The target is an ATP-grasp domain-containing protein from Candidatus Kentron sp. FW.

Target sequence: MMRPLFPDFEFSTSKLSALHGGLFSPGRKYVIKPVKGLFAIGVRTLEEPGDIHRIREEIGRELAYNRRFFSERVLSGEDMIVEEFIEGE

Starting minibinder sequence: MSEEKMDRLFEIGNEVLDRIGDENPAFGDYIDRSKMSVYLSASSRPEKDRKMMREFIPLVRIAMKDIENYSPESQAGLREFERVLNEQ

In silico complex, binder last:
Amino acid sequence: MMRPLFPDFEFSTSKLSALHGGLFSPGRKYVIKPVKGLFAIGVRTLEEPGDIHRIREEIGRELAYNRRFFSERVLSGEDMIVEEFIEGE
Amino acid sequence: MSEEKMDRLFEIGNEVLDRIGDENPAFGDYIDRSKMSVYLSASSRPEKDRKMMREFIPLVRIAMKDIENYSPESQAGLREFERVLNEQ
Repeated sequence: MMRPLFPDFEFSTSKLSALHGGLFSPGRKYVIKPVKGLFAIGVRTLEEPGDIHRIREEIGRELAYNRRFFSERVLSGEDMIVEEFIEGE
Repeated sequence: MSEEKMDRLFEIGNEVLDRIGDENPAFGDYIDRSKMSVYLSASSRPEKDRKMMREFIPLVRIAMKDIENYSPESQAGLREFERVLNEQ
């Protein structure tokens, strides 16, 4: 009898500011990336739920820097995809 | 130019070139491709800033040649970019 978390879907969308450790299952790895993106800008892996605050800050800083060059047409500013990352593939 | 002036030019330029891209989609595609090419050619943040500003300036000037065809908001943005660029 398992309650679904993020893993209910192959991926989920979320606001960057809404990401917190409670959304992630310990022992699973995730990829967090902009819904629209390029050149791997703002793409990070999350290996431990406790790292989410650092990862959010890193993504936020990278998106903020690149916003000076790219508009929302090609680089999302807040809308993120969260998907499970399975190593060994 | 000063870092403050460069930051202002990026803010003005990104906003107006984005609006122009909506008003002229073919030119918008050209703008996006040009920026992507320049971005890939630079390996450090200072280099990206320099090369991207060197790219924004001619893109604005291309738009200025047809300024009458753009919305009042886009015309104002183009003129503001040029004004700030030419400040002493």

All structures and effects on binding described here come from computation rather than experiment.

## Mutant 1

Q: Binder Tyr39 rests against target Phe39, Ile41, Asn66, Phe69 and Phe70 and hydrogen-bonds to Asn66. Binder Arg45 touches target Tyr65 and hydrogen-bonds to it through its own backbone. What does Tyr39Val/Arg45Lys do?

A: The mutant is a poorer predicted binder than the starting design. Lys45 keeps both interactions, but Val39 reaches only target Phe70, so losing the large ring is the likelier cause.

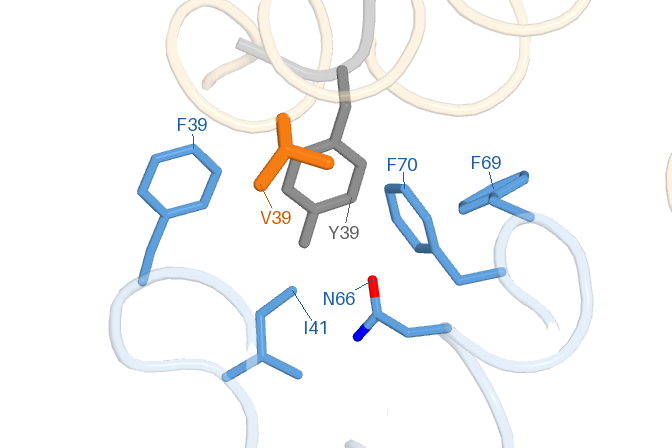
Tyr39Val, with the old side chain gray, the new one orange, and target Phe39, Ile41, Asn66, Phe69 and Phe70 blue. In every panel, a dashed line is a polar contact in that particular model; the text counts only contacts that most of the models share.

## Mutant 2

Q: Binder Gly21 grazes target Arg73, and binder Leu40 leans on target Phe39. How does Gly21Lys/Leu40Pro fare?

A: It is a far poorer predicted binder, with no reliable placement on the target. Proline may disrupt the binder's second helix, though the lysine could also contribute.

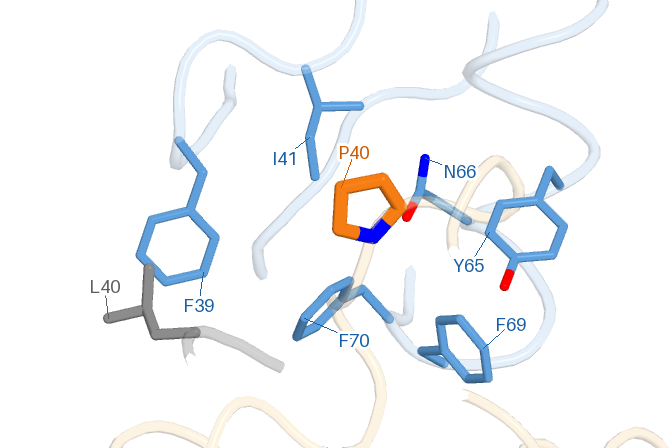
Leu40Pro overlaid on the earlier pose, near target Phe39, Ile41 and Phe70.

## Mutant 3

Q: Binder Tyr39 and Lys48, on the second and third helices, both touch target Phe69. What comes of Tyr39Gln/Lys48Gly?

A: This is a much poorer predicted binder, and its pose is uncertain. Both substitutions remove nonpolar surface that probably covers the target ring, and glycine may loosen its helix.

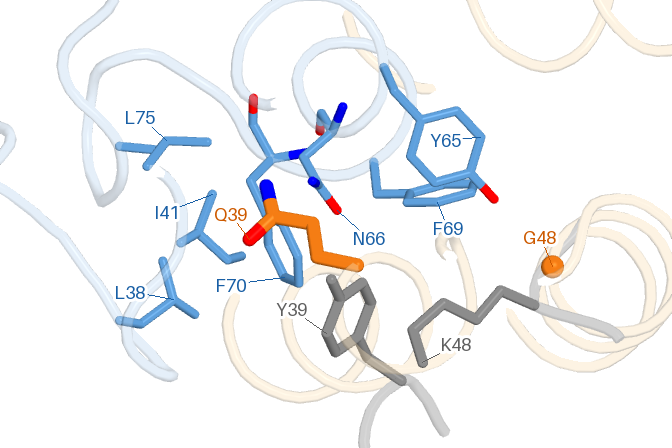
Tyr39Gln/Lys48Gly on the earlier pose, with target Tyr65, Asn66, Phe69 and Phe70.

## Mutant 4

Q: Binder Asn14 hydrogen-bonds to the backbone of target Arg67 and touches Arg68, while binder Tyr39 hydrogen-bonds to target Asn66. What about Asn14Gln/Tyr39Phe?

A: Although both substitutions are conservative, the mutant is a far poorer predicted binder. No dependable pose emerges. The missing hydroxyl or the longer amide could each cost a hydrogen bond.

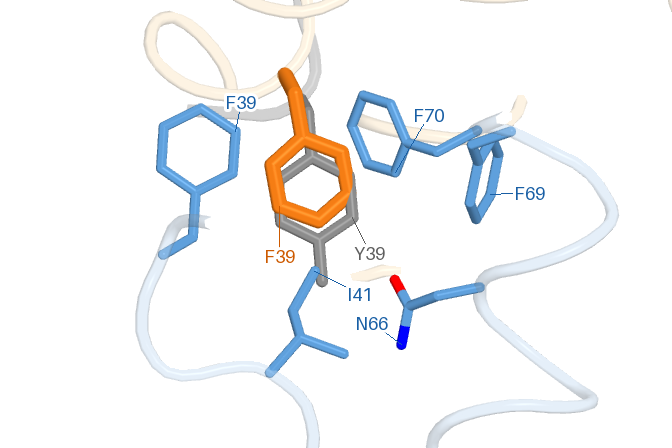
Tyr39Phe among target Phe39, Ile41, Asn66, Phe69 and Phe70.

## Mutant 5

Q: Binder Phe10 lies against target Arg68 and Phe69. Binder Asp49 forms a salt bridge with that arginine and a hydrogen bond with target Tyr65. What does Phe10Met/Asp49Ser do?

A: The result is a far poorer predicted binder that cannot be placed with confidence. Target Arg68 plausibly suffers from losing an aromatic neighbor and an opposite charge together.

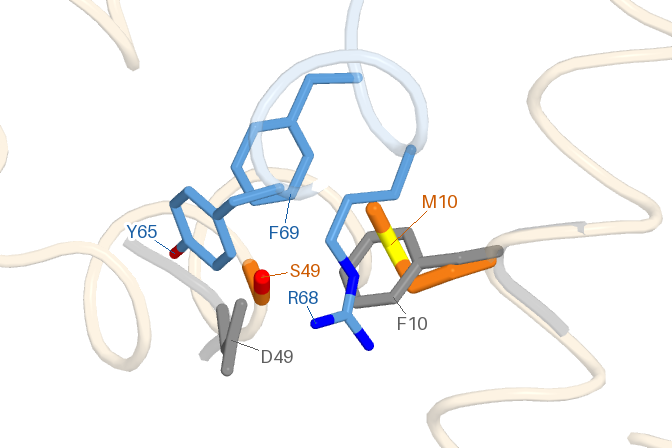
Phe10Met/Asp49Ser superimposed on the earlier pose, beside target Tyr65, Arg68 and Phe69.

## Mutant 6

Q: Binder Asn14, on the first helix, meets target Arg67 and Arg68, whereas binder Pro58 makes no lasting target contact. How does Asn14Arg/Pro58Arg compare?

A: It is a better predicted binder and replaces the start as the best design so far. Arg14 keeps the hydrogen bond to target Arg67's backbone and now lies against that residue. Arg58 gains no consistent contact, but removing proline may steady the third helix. Either substitution could be responsible.

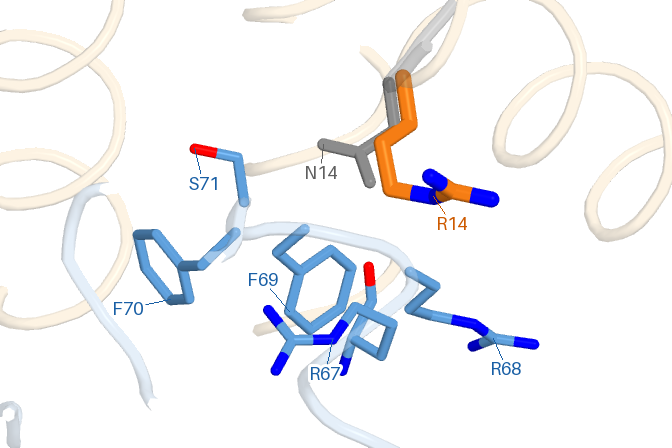
Asn14Arg beside target Arg67, Arg68, Phe69, Phe70 and Ser71.

## Mutant 7

Q: Binder Tyr39 spans the target's cluster of Phe39, Phe69 and Phe70, and binder Leu40 touches the first of these. What follows from Tyr39Ile/Leu40Ile?

A: This is a poorer predicted binder than the best design so far. Ile40 keeps its contact, but Ile39 reaches only target Phe70. Like valine, it seems too short to replace the ring.

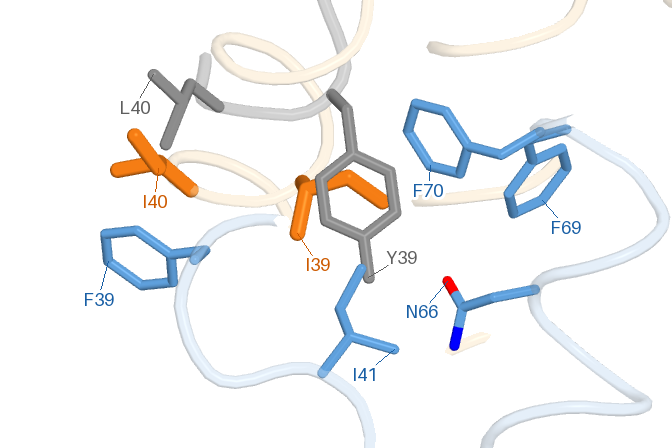
Tyr39Ile/Leu40Ile facing target Phe39, Ile41, Asn66, Phe69 and Phe70.

## Mutant 8

Q: Binder Met36 touches target Leu38, Phe39 and Val74, one helical turn from where binder Tyr39 meets the phenylalanine cluster. What does Met36Phe/Tyr39Arg do?

A: The mutant is a much poorer predicted binder, lacking a trustworthy pose. A charge probably suits this nonpolar patch badly, and the rigid ring at position 36 may crowd it.

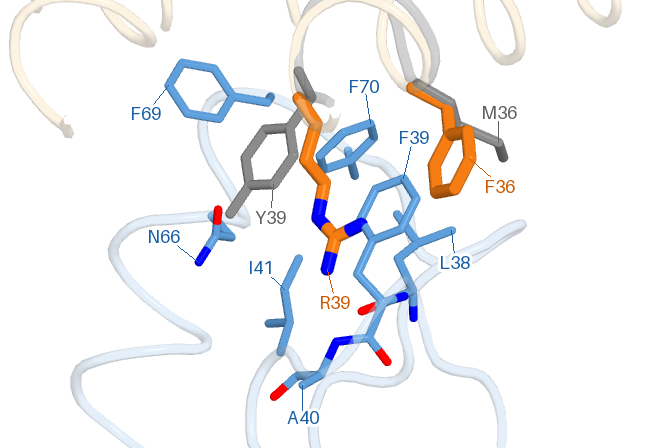
Met36Phe/Tyr39Arg laid over the earlier pose, with target Leu38, Phe39, Phe69 and Phe70.

## Mutant 9

Q: Binder Asp32 forms a salt bridge with target Arg73, and binder Leu40 contacts target Phe39. How does Asp32Glu/Leu40Met fare?

A: It is a roughly equal predicted binder and is not carried forward. Met40 preserves its contact, while Glu32 loses the salt bridge and only brushes target Phe70 and Val74. That bridge may therefore matter little.

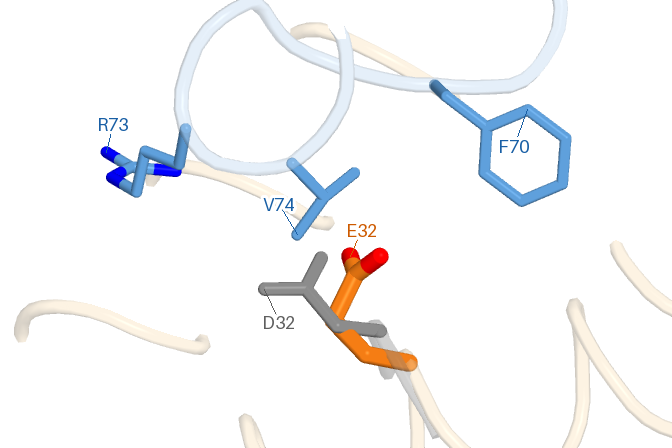
Asp32Glu near target Phe70, Arg73 and Val74.

## Mutant 10

Q: Binder Met36 sits against target Leu38, Phe39 and Val74, and binder Asp49 links target Tyr65 and Arg68. What about Met36Leu/Asp49Gln?

A: This pair makes a far poorer predicted binder, with no convincing placement. Glutamine, like serine earlier, cannot form the salt bridge to target Arg68, although the branched leucine might also fit badly.

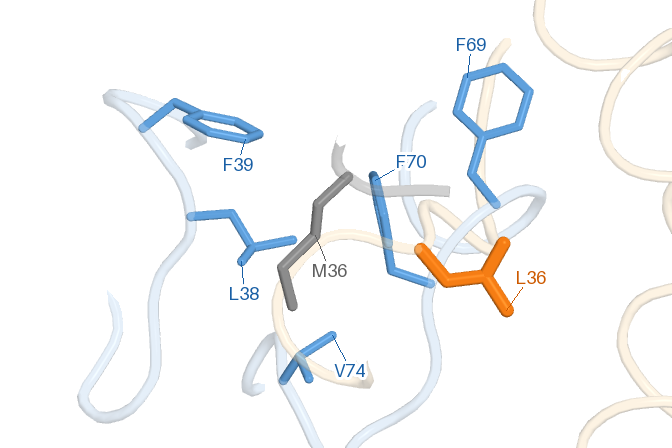
Met36Leu on the earlier pose, beside target Leu38, Phe39 and Val74.

## Mutant 11

Q: Binder Phe10 contacts target Arg68 and Phe69, while binder Tyr39 covers the phenylalanine cluster. What comes of Phe10Tyr/Tyr39Ser?

A: It is a poorer predicted binder. Tyr10 retains both contacts, but Ser39 only skims target Asn66 and Phe70. Binder Lys48 picks up contacts with target Tyr65, Asn66 and Phe69, apparently too little to make up for the ring.

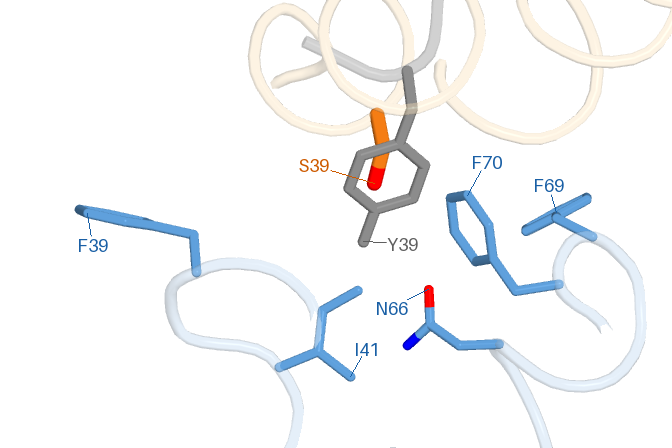
Tyr39Ser with target Phe39, Ile41, Asn66, Phe69 and Phe70.

## Mutant 12

Q: Binder Tyr39 hydrogen-bonds to target Asn66 amid the phenylalanines, and binder Arg45 leans on target Tyr65. What does Tyr39Trp/Arg45Ile do?

A: The mutant is a far poorer predicted binder whose pose is unreliable. Tryptophan is bulkier and lacks the hydroxyl, so being aromatic may not suffice here. Isoleucine's share is unknown.

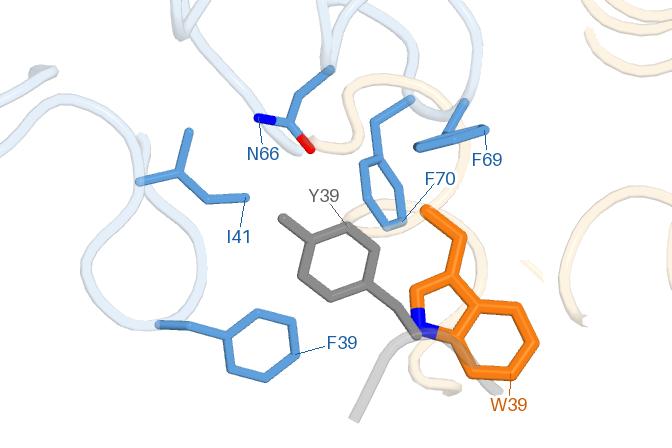
Tyr39Trp overlaid on the earlier pose, among target Phe39, Asn66, Phe69 and Phe70.

## Mutant 13

Q: Binder Phe10 meets target Arg68 and Phe69, and binder Met36 meets target Leu38, Phe39 and Val74. How does Phe10Tyr/Met36Trp compare?

A: It is a much poorer predicted binder and finds no dependable pose. Since Tyr10 keeps its contacts in mutant 11, tryptophan's bulk is the stronger suspect.

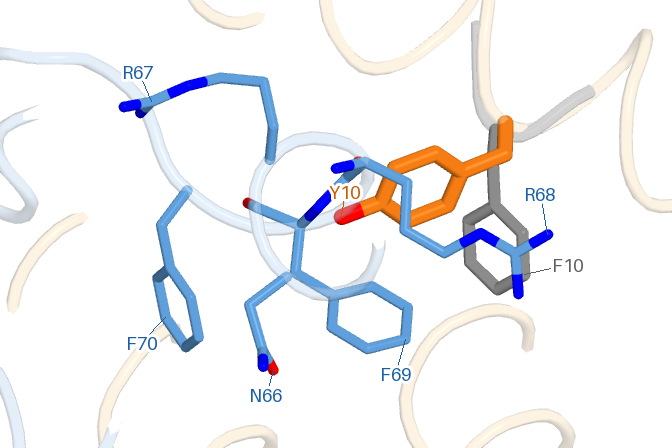
Phe10Tyr superimposed on the earlier pose, near target Arg67, Arg68 and Phe69.

## Mutant 14

Q: The rings of binder Phe10 and Tyr39 both press against target Phe69. What follows from Phe10Ala/Tyr39Leu?

A: The result is a far poorer predicted binder, and where it sits is uncertain. Removing both rings probably strips away much of the surface that cradles target Phe69.

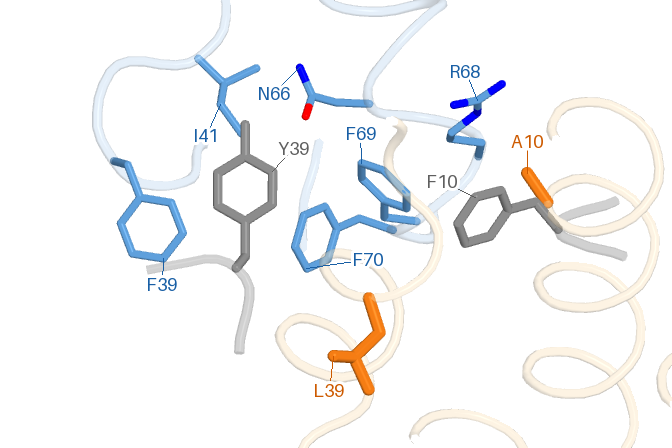
Phe10Ala/Tyr39Leu on the earlier pose, with target Phe39, Arg68, Phe69 and Phe70.

## Mutant 15

Q: Binder Asp18 touches target Ser71 and forms a salt bridge with Arg73, while binder Phe10 rests on target Arg68 and Phe69. What about Phe10Tyr/Asp18Glu?

A: This is a poorer predicted binder. It adopts a different pose in which neither new residue consistently touches the target. The longer side chains may fit the old arrangement less well, but the contacts cannot say which matters.

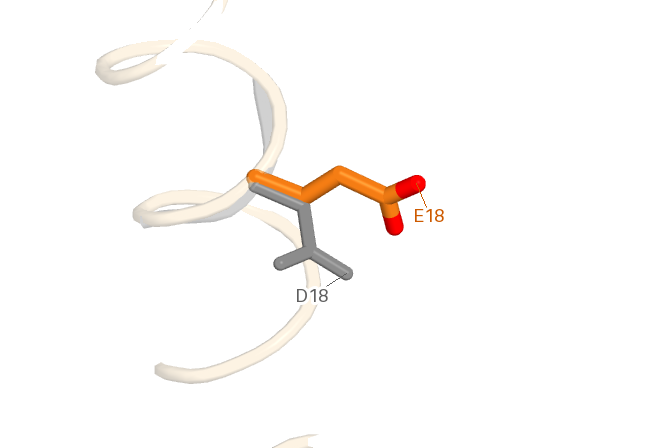
Asp18Glu with the old binder laid onto the new pose, and no target residue close enough to draw.

## Mutant 16

Q: Binder Met36 lies against target Leu38, Phe39 and Val74, and binder Arg45 against target Tyr65. What does Met36Asn/Arg45Glu do?

A: The mutant is a better predicted binder and becomes the best design so far. Asn36 touches only target Phe39. Glu45 rests on target Tyr65 and hydrogen-bonds to it through its own backbone, and binder Asp49 now packs against that ring too. An acid may suit this arginine-rich stretch of the target, but neither substitution is tested alone.

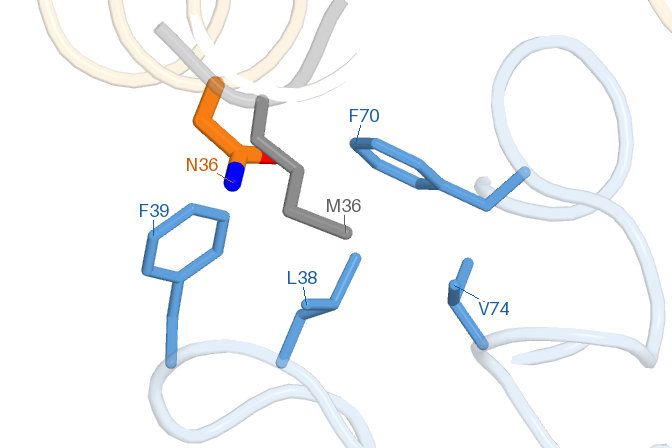
Met36Asn beside target Leu38, Phe39, Phe70 and Val74.

## Mutant 17

Q: Binder Asn36 touches target Phe39, while binder Glu55, on the third helix, has no regular target partner. How does Asn36Met/Glu55Val fare?

A: It is a far poorer predicted binder. Met36 still touches target Phe39, Val55 gains no stable contact, and binder Glu3 loses a salt bridge to target Arg68. Asparagine may be preferable, or the lost negative charge may matter, but the contacts hardly explain so large a drop.

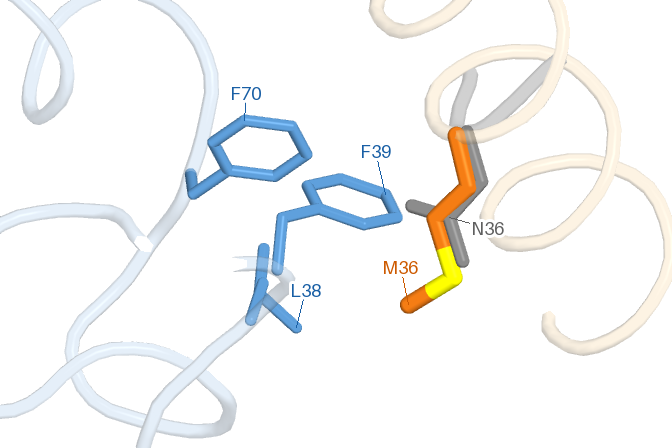
Asn36Met near target Leu38, Phe39 and Phe70.

## The final design

The overall best is mutant 16, which carries Asn14Arg/Met36Asn/Arg45Glu/Pro58Arg. It is a far better predicted binder than the start, and its interface is modelled with confidence.

Final sequence: MSEEKMDRLFEIGREVLDRIGDENPAFGDYIDRSKNSVYLSASSEPEKDRKMMREFIRLVRIAMKDIENYSPESQAGLREFERVLNEQ

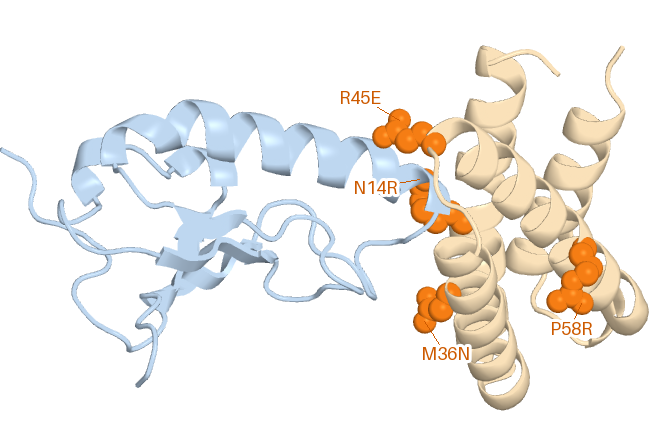
The final complex, with the target pale blue, the binder pale orange and side chains that differ from the start as orange spheres.

## What this target wants

The predictions favor aromatic packing on the target's phenylalanines, flanked by acids that meet its arginines. Because substitutions come in pairs, each single-position preference is an inference.

The clearest is for tyrosine at binder position 39, which reaches target Phe39, Ile41, Phe69 and Phe70 while hydrogen-bonding to Asn66. Every mutant that replaces it, even with another aromatic residue, is a poorer predicted binder. Binder Phe10, Met52 and Phe56 add nonpolar cover for target Phe69. Binder Glu3, Asp7 and Asp49 pair with target Arg68, and binder Asp18 with target Arg73, while the salt bridge from binder Asp32 looks dispensable.

The predictions also favor binder Arg14, which hydrogen-bonds to the target backbone, together with Arg58, and the small, polar Asn36 together with Glu45. At position 40, leucine, isoleucine and methionine all reach target Phe39. The modelled outcomes argue against replacing binder Tyr39, neutralizing Asp49, removing the ring at position 10, placing a bulky ring at 36, or putting proline or glycine at helical contact positions.